The surface this nanobody covers has two main parts: a loop near the target's N-terminus and a glutamate-rich helix near its C-terminus. The target is a STAS/SEC14 domain-containing protein from Bosea, or possibly one domain of it.

Target sequence: MQVVDDRAWPLVRLTVPKVIADDEADAVIAALEAVIARGSRFALIFDGPERPEASPRFDRLYREWSRRRRGDLGRLVLGAVRIERDETRRRAMLGTMLDAALAAIMPYPFKVVGSEAEAQQMAEAWLEAGP

Starting nanobody: QVQLQESGGGLVQPGGSLRLSCAASGFTFSSHSMYWVRQAPEKGLEWVSTITKKGDRTYYKDSVKGRFTVSRDNAKNTLYLQMNSLKPEDAAQYYCARLGRERPGSMYRGQGTQVTVSS

The two are predicted to dock like this:
Amino acid sequence: MQVVDDRAWPLVRLTVPKVIADDEADAVIAALEAVIARGSRFALIFDGPERPEASPRFDRLYREWSRRRRGDLGRLVLGAVRIERDETRRRAMLGTMLDAALAAIMPYPFKVVGSEAEAQQMAEAWLEAGP
Amino acid sequence: QVQLQESGGGLVQPGGSLRLSCAASGFTFSSHSMYWVRQAPEKGLEWVSTITKKGDRTYYKDSVKGRFTVSRDNAKNTLYLQMNSLKPEDAAQYYCARLGRERPGSMYRGQGTQVTVSS
Repeated sequence: MQVVDDRAWPLVRLTVPKVIADDEADAVIAALEAVIARGSRFALIFDGPERPEASPRFDRLYREWSRRRRGDLGRLVLGAVRIERDETRRRAMLGTMLDAALAAIMPYPFKVVGSEAEAQQMAEAWLEAGP
Repeated sequence: QVQLQESGGGLVQPGGSLRLSCAASGFTFSSHSMYWVRQAPEKGLEWVSTITKKGDRTYYKDSVKGRFTVSRDNAKNTLYLQMNSLKPEDAAQYYCARLGRERPGSMYRGQGTQVTVSS
């Protein structure tokens, strides 16, 4: 299972699997950690289901990891774009993103788009703008 | 139809230099970020360098930073990689690449050019 694809750095693709088993949890967290550990700024493209079936172990490890790395995520992630191809779900996500409370807790700019091409265009715009 | 053709590889001694070129056709070259990736025997593809579409930002894998320089000439549809202070661990098949926009995670790349470093 390959969650992280960084062959086009500084554009990083995260492909969320449908299921994350307990014996896969540590490897998934390690892959996410490796991206942050580079210490260089990057843009994210999220693809796959919004909520994978994950183990209680993964849920705990991810919560601990994301809390520990929240400052780093805010400094290193230029922006993140999620691909949601279903129009109804995408409109629902955009409605949620307009919630001021949710916007205040995101450590980086976040967008939802409907296609791979749109996601690449958004990510490239962040990379072109730089700091 | 996207076409990428790498050239400039060869055999060089440790500490030597090579300049790779990549001729691009079949797409609007100046509208795409471009990548250098490499593959050593029995290894996966490894990212080496990235240059943005205007050429105003460049990025390097840590192990090549300071030794390699990526550049592009958008008027000539050509991507370059200047490799200095080559080490045995740099030996690989080098590819220039562009992201595919039709399928997630896909890349267009050429046939590659071989870089061999030996005394």

Every structure and outcome here is a computer prediction, not a laboratory measurement. Numbering runs sequentially along each chain rather than by an antibody scheme.

At the start, the nanobody's Y35, W47, T50 and Y59 meet the target loop, R7 to P10. CDR2 lies by target E128 near the end of the helix, and CDR3 reaches target Q120 and E124. Each mutant alters the working design, the best nanobody so far, and is compared with it.

## Mutant 1: D56S+L99Q+R103K

In CDR3, L99 rests against target A8 and Q120, and R103 grazes target E116. D56 in CDR2 has no steady partner.

Predicted affinity is essentially unchanged, so the starting design stays. S56 hydrogen-bonds to target E128, while Q99 loses target Q120 and K103 makes no lasting contact. The gains and losses may cancel.

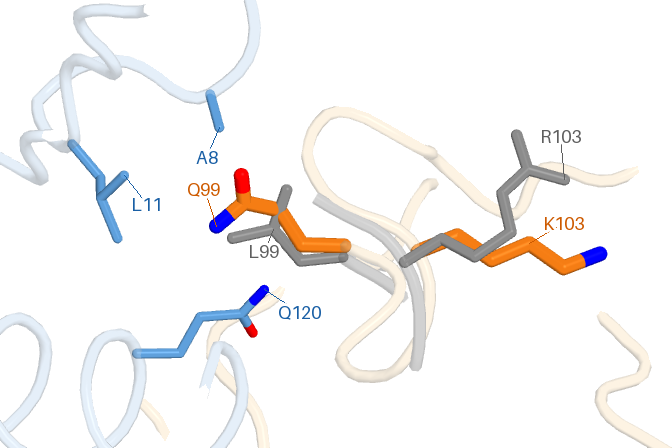
L99Q and R103K with target A8, L11 and Q120; old side chains are gray, new ones orange and target residues blue. Only one of the repeated predictions is pictured each time, with dashes for its possible hydrogen bonds; a bond that most other predictions lack is treated as absent in the text.

## Mutant 2: S33A+D56N

S33 in CDR1 only brushes target E124, and D56 has no stable contact.

Computed binding goes up, and both substitutions enter the working design. A33 sits against target E124, and N56 hydrogen-bonds to the backbone of target E128. Removing a negative charge beside an acidic helix plausibly helps, though the two substitutions cannot be credited separately.

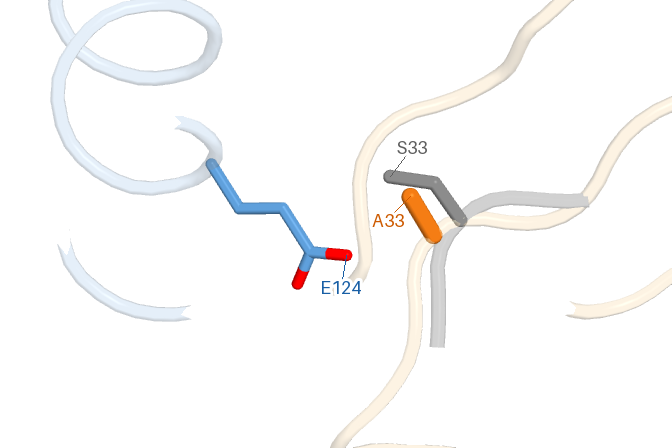
S33A beside target E124.

## Mutant 3: A33H+Y35A+G105W

In CDR1, A33 touches target E124 and Y35 touches target A8. The backbone of CDR3's G105 hydrogen-bonds to target R7.

The modelled interaction gets far weaker, and the mutant is dropped. It has no reliable placement on the target, so there are no new contacts to read. Enlarging two small residues while removing a contacting ring could spoil the fit in several ways.

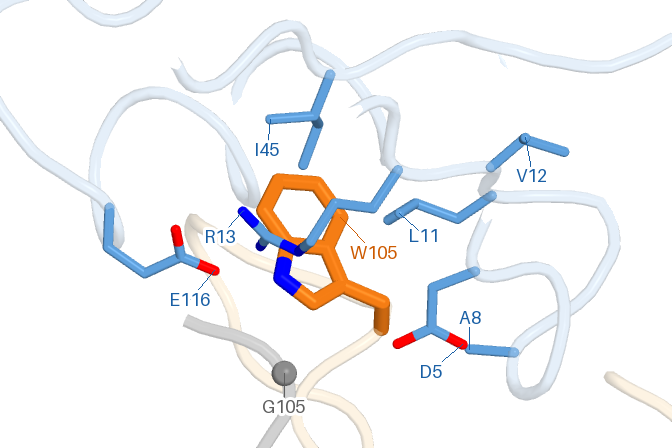
G105W laid onto the earlier design's pose, near target A8, L11, R13 and E116.

## Mutant 4: T52I

T52 in CDR2 lies against target L127 and E128.

Predicted affinity decreases sharply, so threonine stays. I52 keeps only target E128, and the binder's A33, N56 and R57 each lose a contact. Isoleucine is larger and lacks the hydroxyl, which may push this part of the nanobody off the helix end.

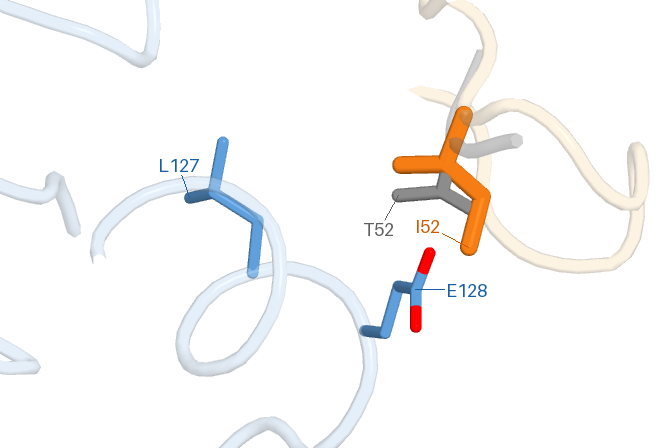
T52I with target L127 and E128.

## Mutant 5: S31G+Y35F+L99V

S31 in CDR1 skims target E124. Y35 and L99 both contact target A8, and L99 also reaches target Q120.

This mutant underperforms badly in silico and is set aside. No dependable complex emerges. Although the substitutions look mild, losing the tyrosine hydroxyl and shortening the leucine might loosen the fit around target A8.

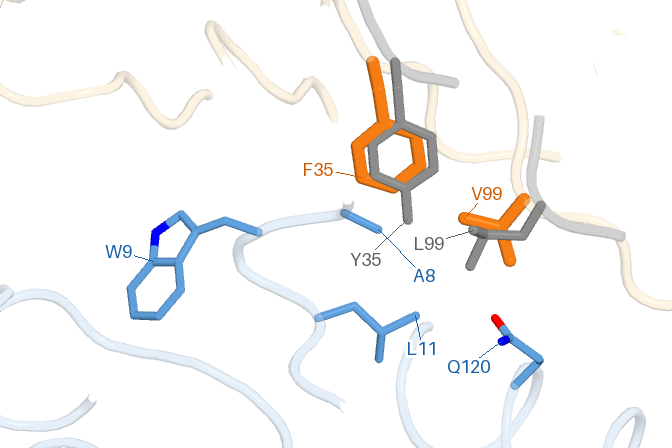
L99V and Y35F with target A8, W9, L11 and Q120.

## Mutant 6: A33F

The methyl group of A33 touches only target E124.

Predicted affinity increases, and F33 joins the working design. The ring spans target E124, L127 and E128. The binder's K53 gains a salt bridge to target E124 and its R101 a hydrogen bond to target Q120, though some packing elsewhere is lost. Phenylalanine probably suits this acidic patch because the glutamates' carbon stems and the leucine offer a nonpolar surface.

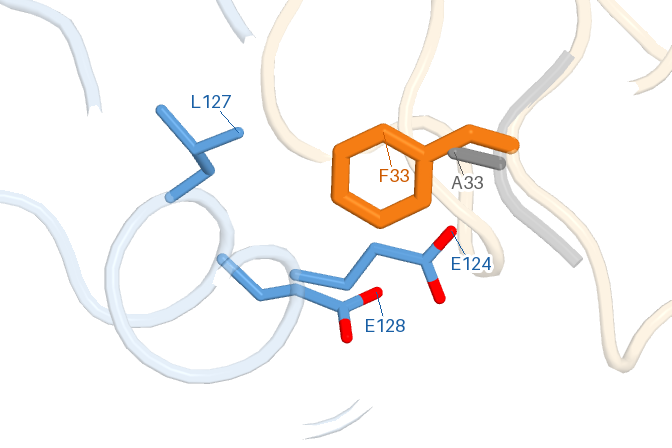
A33F with target E124, L127 and E128.

## Mutant 7: T52K+R101N

T52 contacts target E128. In CDR3, R101 forms a salt bridge with target E124 and hydrogen bonds with target Q120 and the A117 backbone.

Computed binding goes down, and neither substitution is kept. K52 hydrogen-bonds to the backbone of target L127, but N101 hardly reaches the helix, and the binder's R57 lets go of target E128. Losing arginine's length and charge is a likely cost, though K52 may contribute.

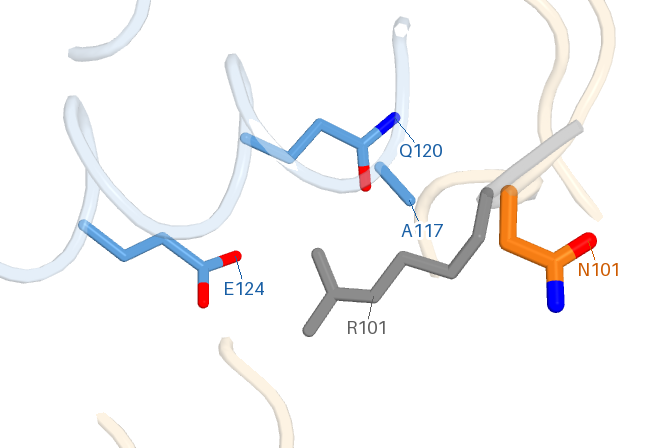
R101N with target A117, Q120 and E124.

## Mutant 8: T50I+N56P+R101K

T50 in CDR2 hydrogen-bonds to the backbone of target W9 and touches target P10. N56 now just grazes target E128, while R101 engages target A117, Q120 and E124.

The modelled interaction becomes much weaker, leaving the working design as it is. The mutant's placement is too uncertain to reveal a cause. Isoleucine cannot supply threonine's side-chain hydrogen bond, proline may distort CDR2, and lysine offers fewer hydrogen bonds than arginine.

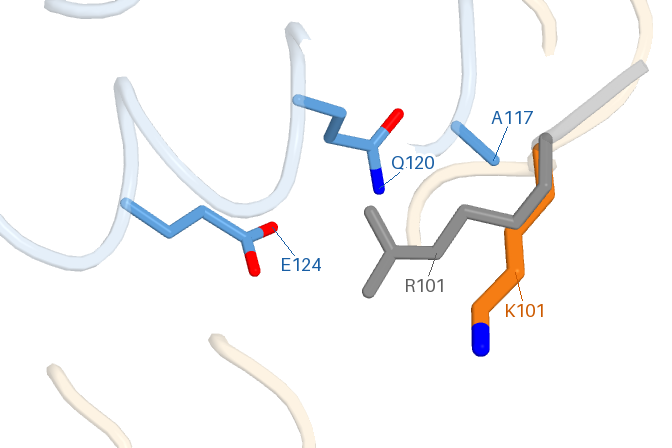
R101K with target A117, Q120 and E124.

## Mutant 9: F33R+R57H+E102K

F33 covers target E124, L127 and E128, and CDR2's R57 hydrogen-bonds to the target backbone at E128 and A129. E102 in CDR3 lightly touches target E116.

Computed binding falls steeply, and the mutant is discarded. R33 forms a salt bridge with target E124, but the binder's K53 loses its own. H57 gives up the bond to target A129, and K102 remains marginal. The new arginine seems to replace an existing charge pair at the price of the ring's packing.

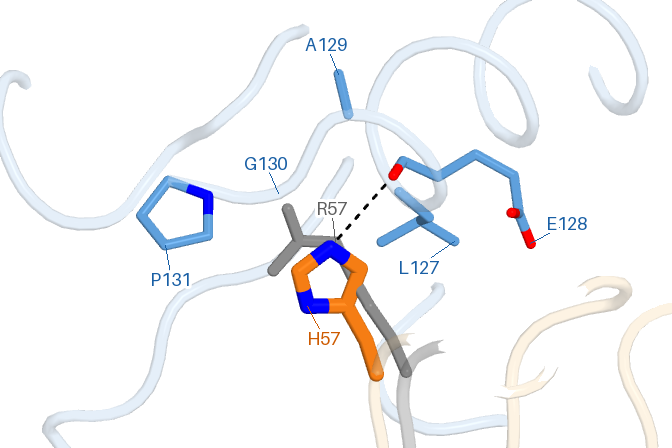
R57H with target residues L127 to P131.

## Mutant 10: F33S

Serine replaces the ring that lies across target E124, L127 and E128.

Predicted affinity decreases, so F33 remains. S33 scarcely meets target E124, and the binder loses both the K53 salt bridge and R101's hydrogen bond to target Q120. Both arrived with phenylalanine, suggesting that the ring also helps position its neighbors.

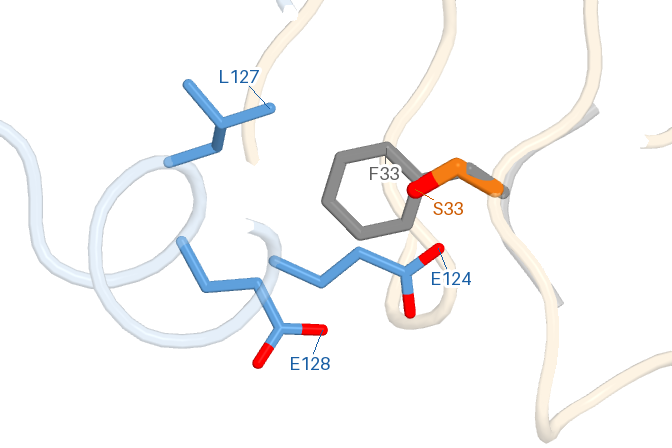
F33S with target E124, L127 and E128.

## Mutant 11: H32Y+R103K+M107W

H32 in CDR1 has no regular target contact. In CDR3, R103 brushes target E116 and M107 rests on target A8.

The mutant outperforms the working design in silico, and all three substitutions are carried forward. W107 contacts both R7 and A8 of the target, and the binder's Y35 gains a hydrogen bond to the A8 backbone. Y32 and K103 add no contacts, so the broad tryptophan ring is the likeliest contributor, though it is not tested alone.

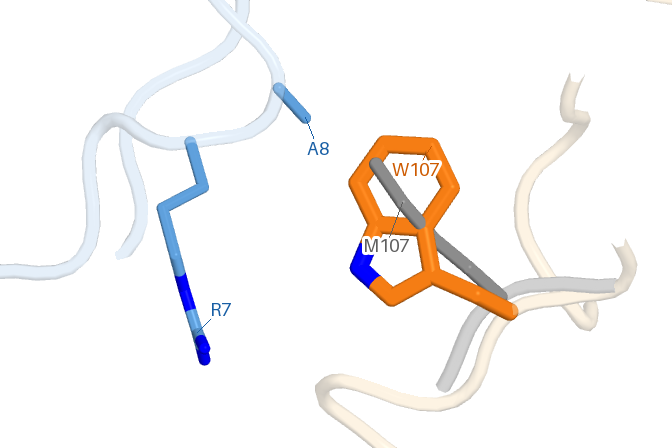
M107W with target R7 and A8.

## Mutant 12: F33Y+Y35M+L99Y

F33 sits on the target helix, Y35 touches and hydrogen-bonds to target A8, and L99 bridges target A8 and Q120.

A large decrease in predicted affinity rules this mutant out. Y33 loses target L127, M35 lacks the hydrogen bond, and Y99 trades target Q120 for L11. The binder's W107 also leaves target A8, perhaps crowded by the tyrosine at 99.

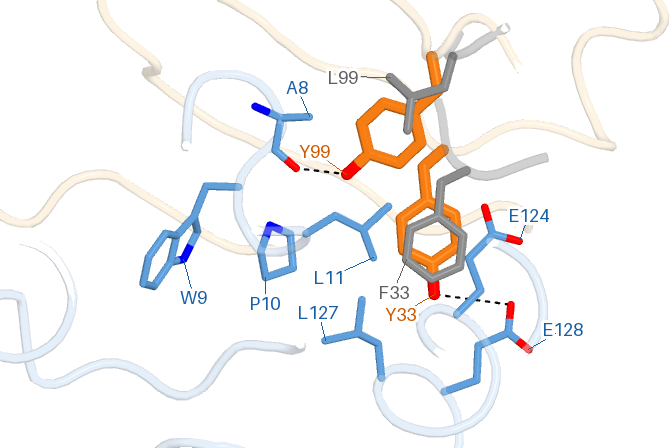
F33Y and L99Y with target A8 to L11, E124, L127 and E128.

## Mutant 13: G105R

In the working design, G105 makes only glancing contact with target R13.

Computed binding holds about level, and glycine stays. On the target, R105 forms a salt bridge with D5, hydrogen-bonds to T15 and leans on R13. It also comes close to the positive target R7, and that repulsion may offset the gains.

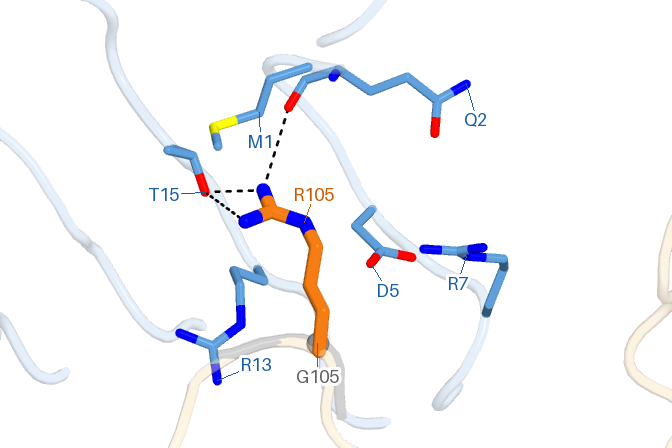
G105R with target D5, R7, R13 and T15.

## Mutant 14: F33K+T50W

F33 contacts the target helix, while T50 holds the target loop at W9 and P10.

The modelled interaction weakens greatly, and the pair is rejected. No trustworthy arrangement of the complex is predicted. Tryptophan may be too bulky for threonine's place, and lysine removes the flat ring, so both parts of the interface could suffer.

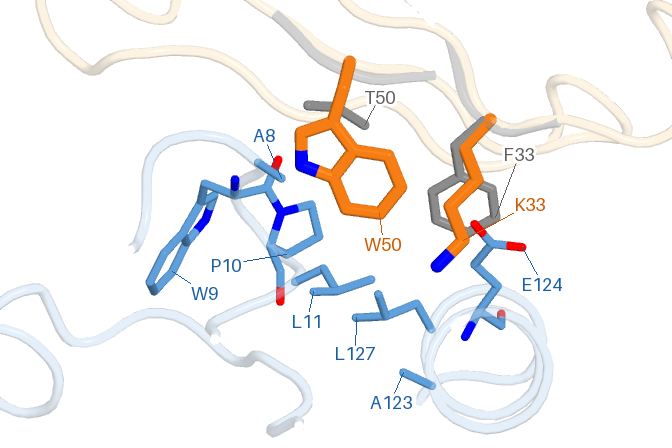
T50W and F33K laid onto the earlier design's pose, near target W9, P10, E124 and L127.

## Mutant 15: F33N

A small polar amide takes the place of the ring on target E124, L127 and E128.

Computed binding goes far down, and F33 is retained. N33 touches only target E124, and the binder's K53 again loses its salt bridge. Lost nonpolar coverage is a likely cause, although the contacts do not explain why the drop is larger than with serine.

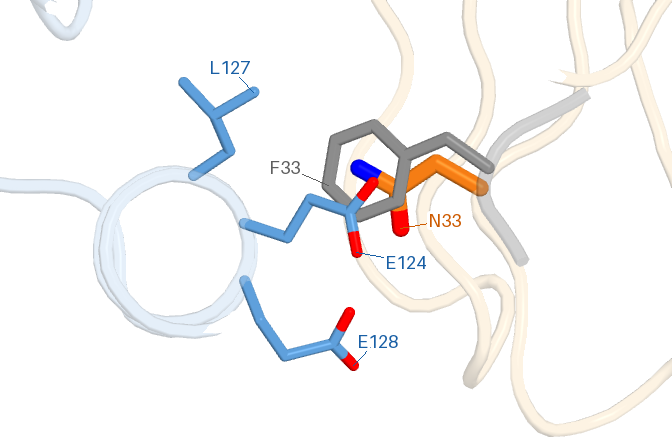
F33N with target E124, L127 and E128.

## What this target wants

The best design of the series is mutant 11, which differs from the start by H32Y+S33F+D56N+R103K+M107W. Its predicted affinity is far higher than the start's, and its interface is modelled with confidence.

Final nanobody: QVQLQESGGGLVQPGGSLRLSCAASGFTFSSYFMYWVRQAPEKGLEWVSTITKKGNRTYYKDSVKGRFTVSRDNAKNTLYLQMNSLKPEDAAQYYCARLGREKPGSWYRGQGTQVTVSS

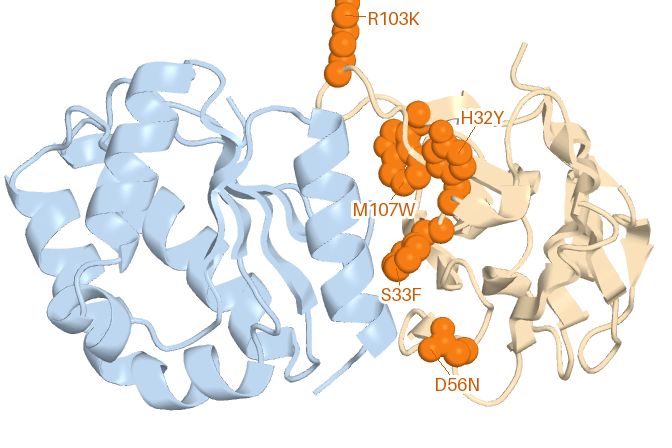
The final complex, with the target pale blue, the binder pale orange and side chains that differ from the start as orange spheres.

Along the target helix, the predictions favor phenylalanine at binder position 33, with the long, positive K53 and R101 pairing with target E124. At the helix end, they favor a compact T52 and the hydrogen-bond donors N56 and R57 facing the target backbone.

At the target loop, the favored binder keeps Y35, W47 and T50 for backbone hydrogen bonds and packing. Its Y59 meets target P10, L99 bridges loop and helix, and W107 covers target R7 and A8.

The predictions argue most directly against serine or asparagine at binder position 33 and isoleucine at 52. Replacing the binder's Y35, T50, R57 or R101 also looks risky, though that evidence comes from combined substitutions. Extra positive charge brings no reliable predicted gain, particularly where it competes with an existing salt bridge or approaches target R7.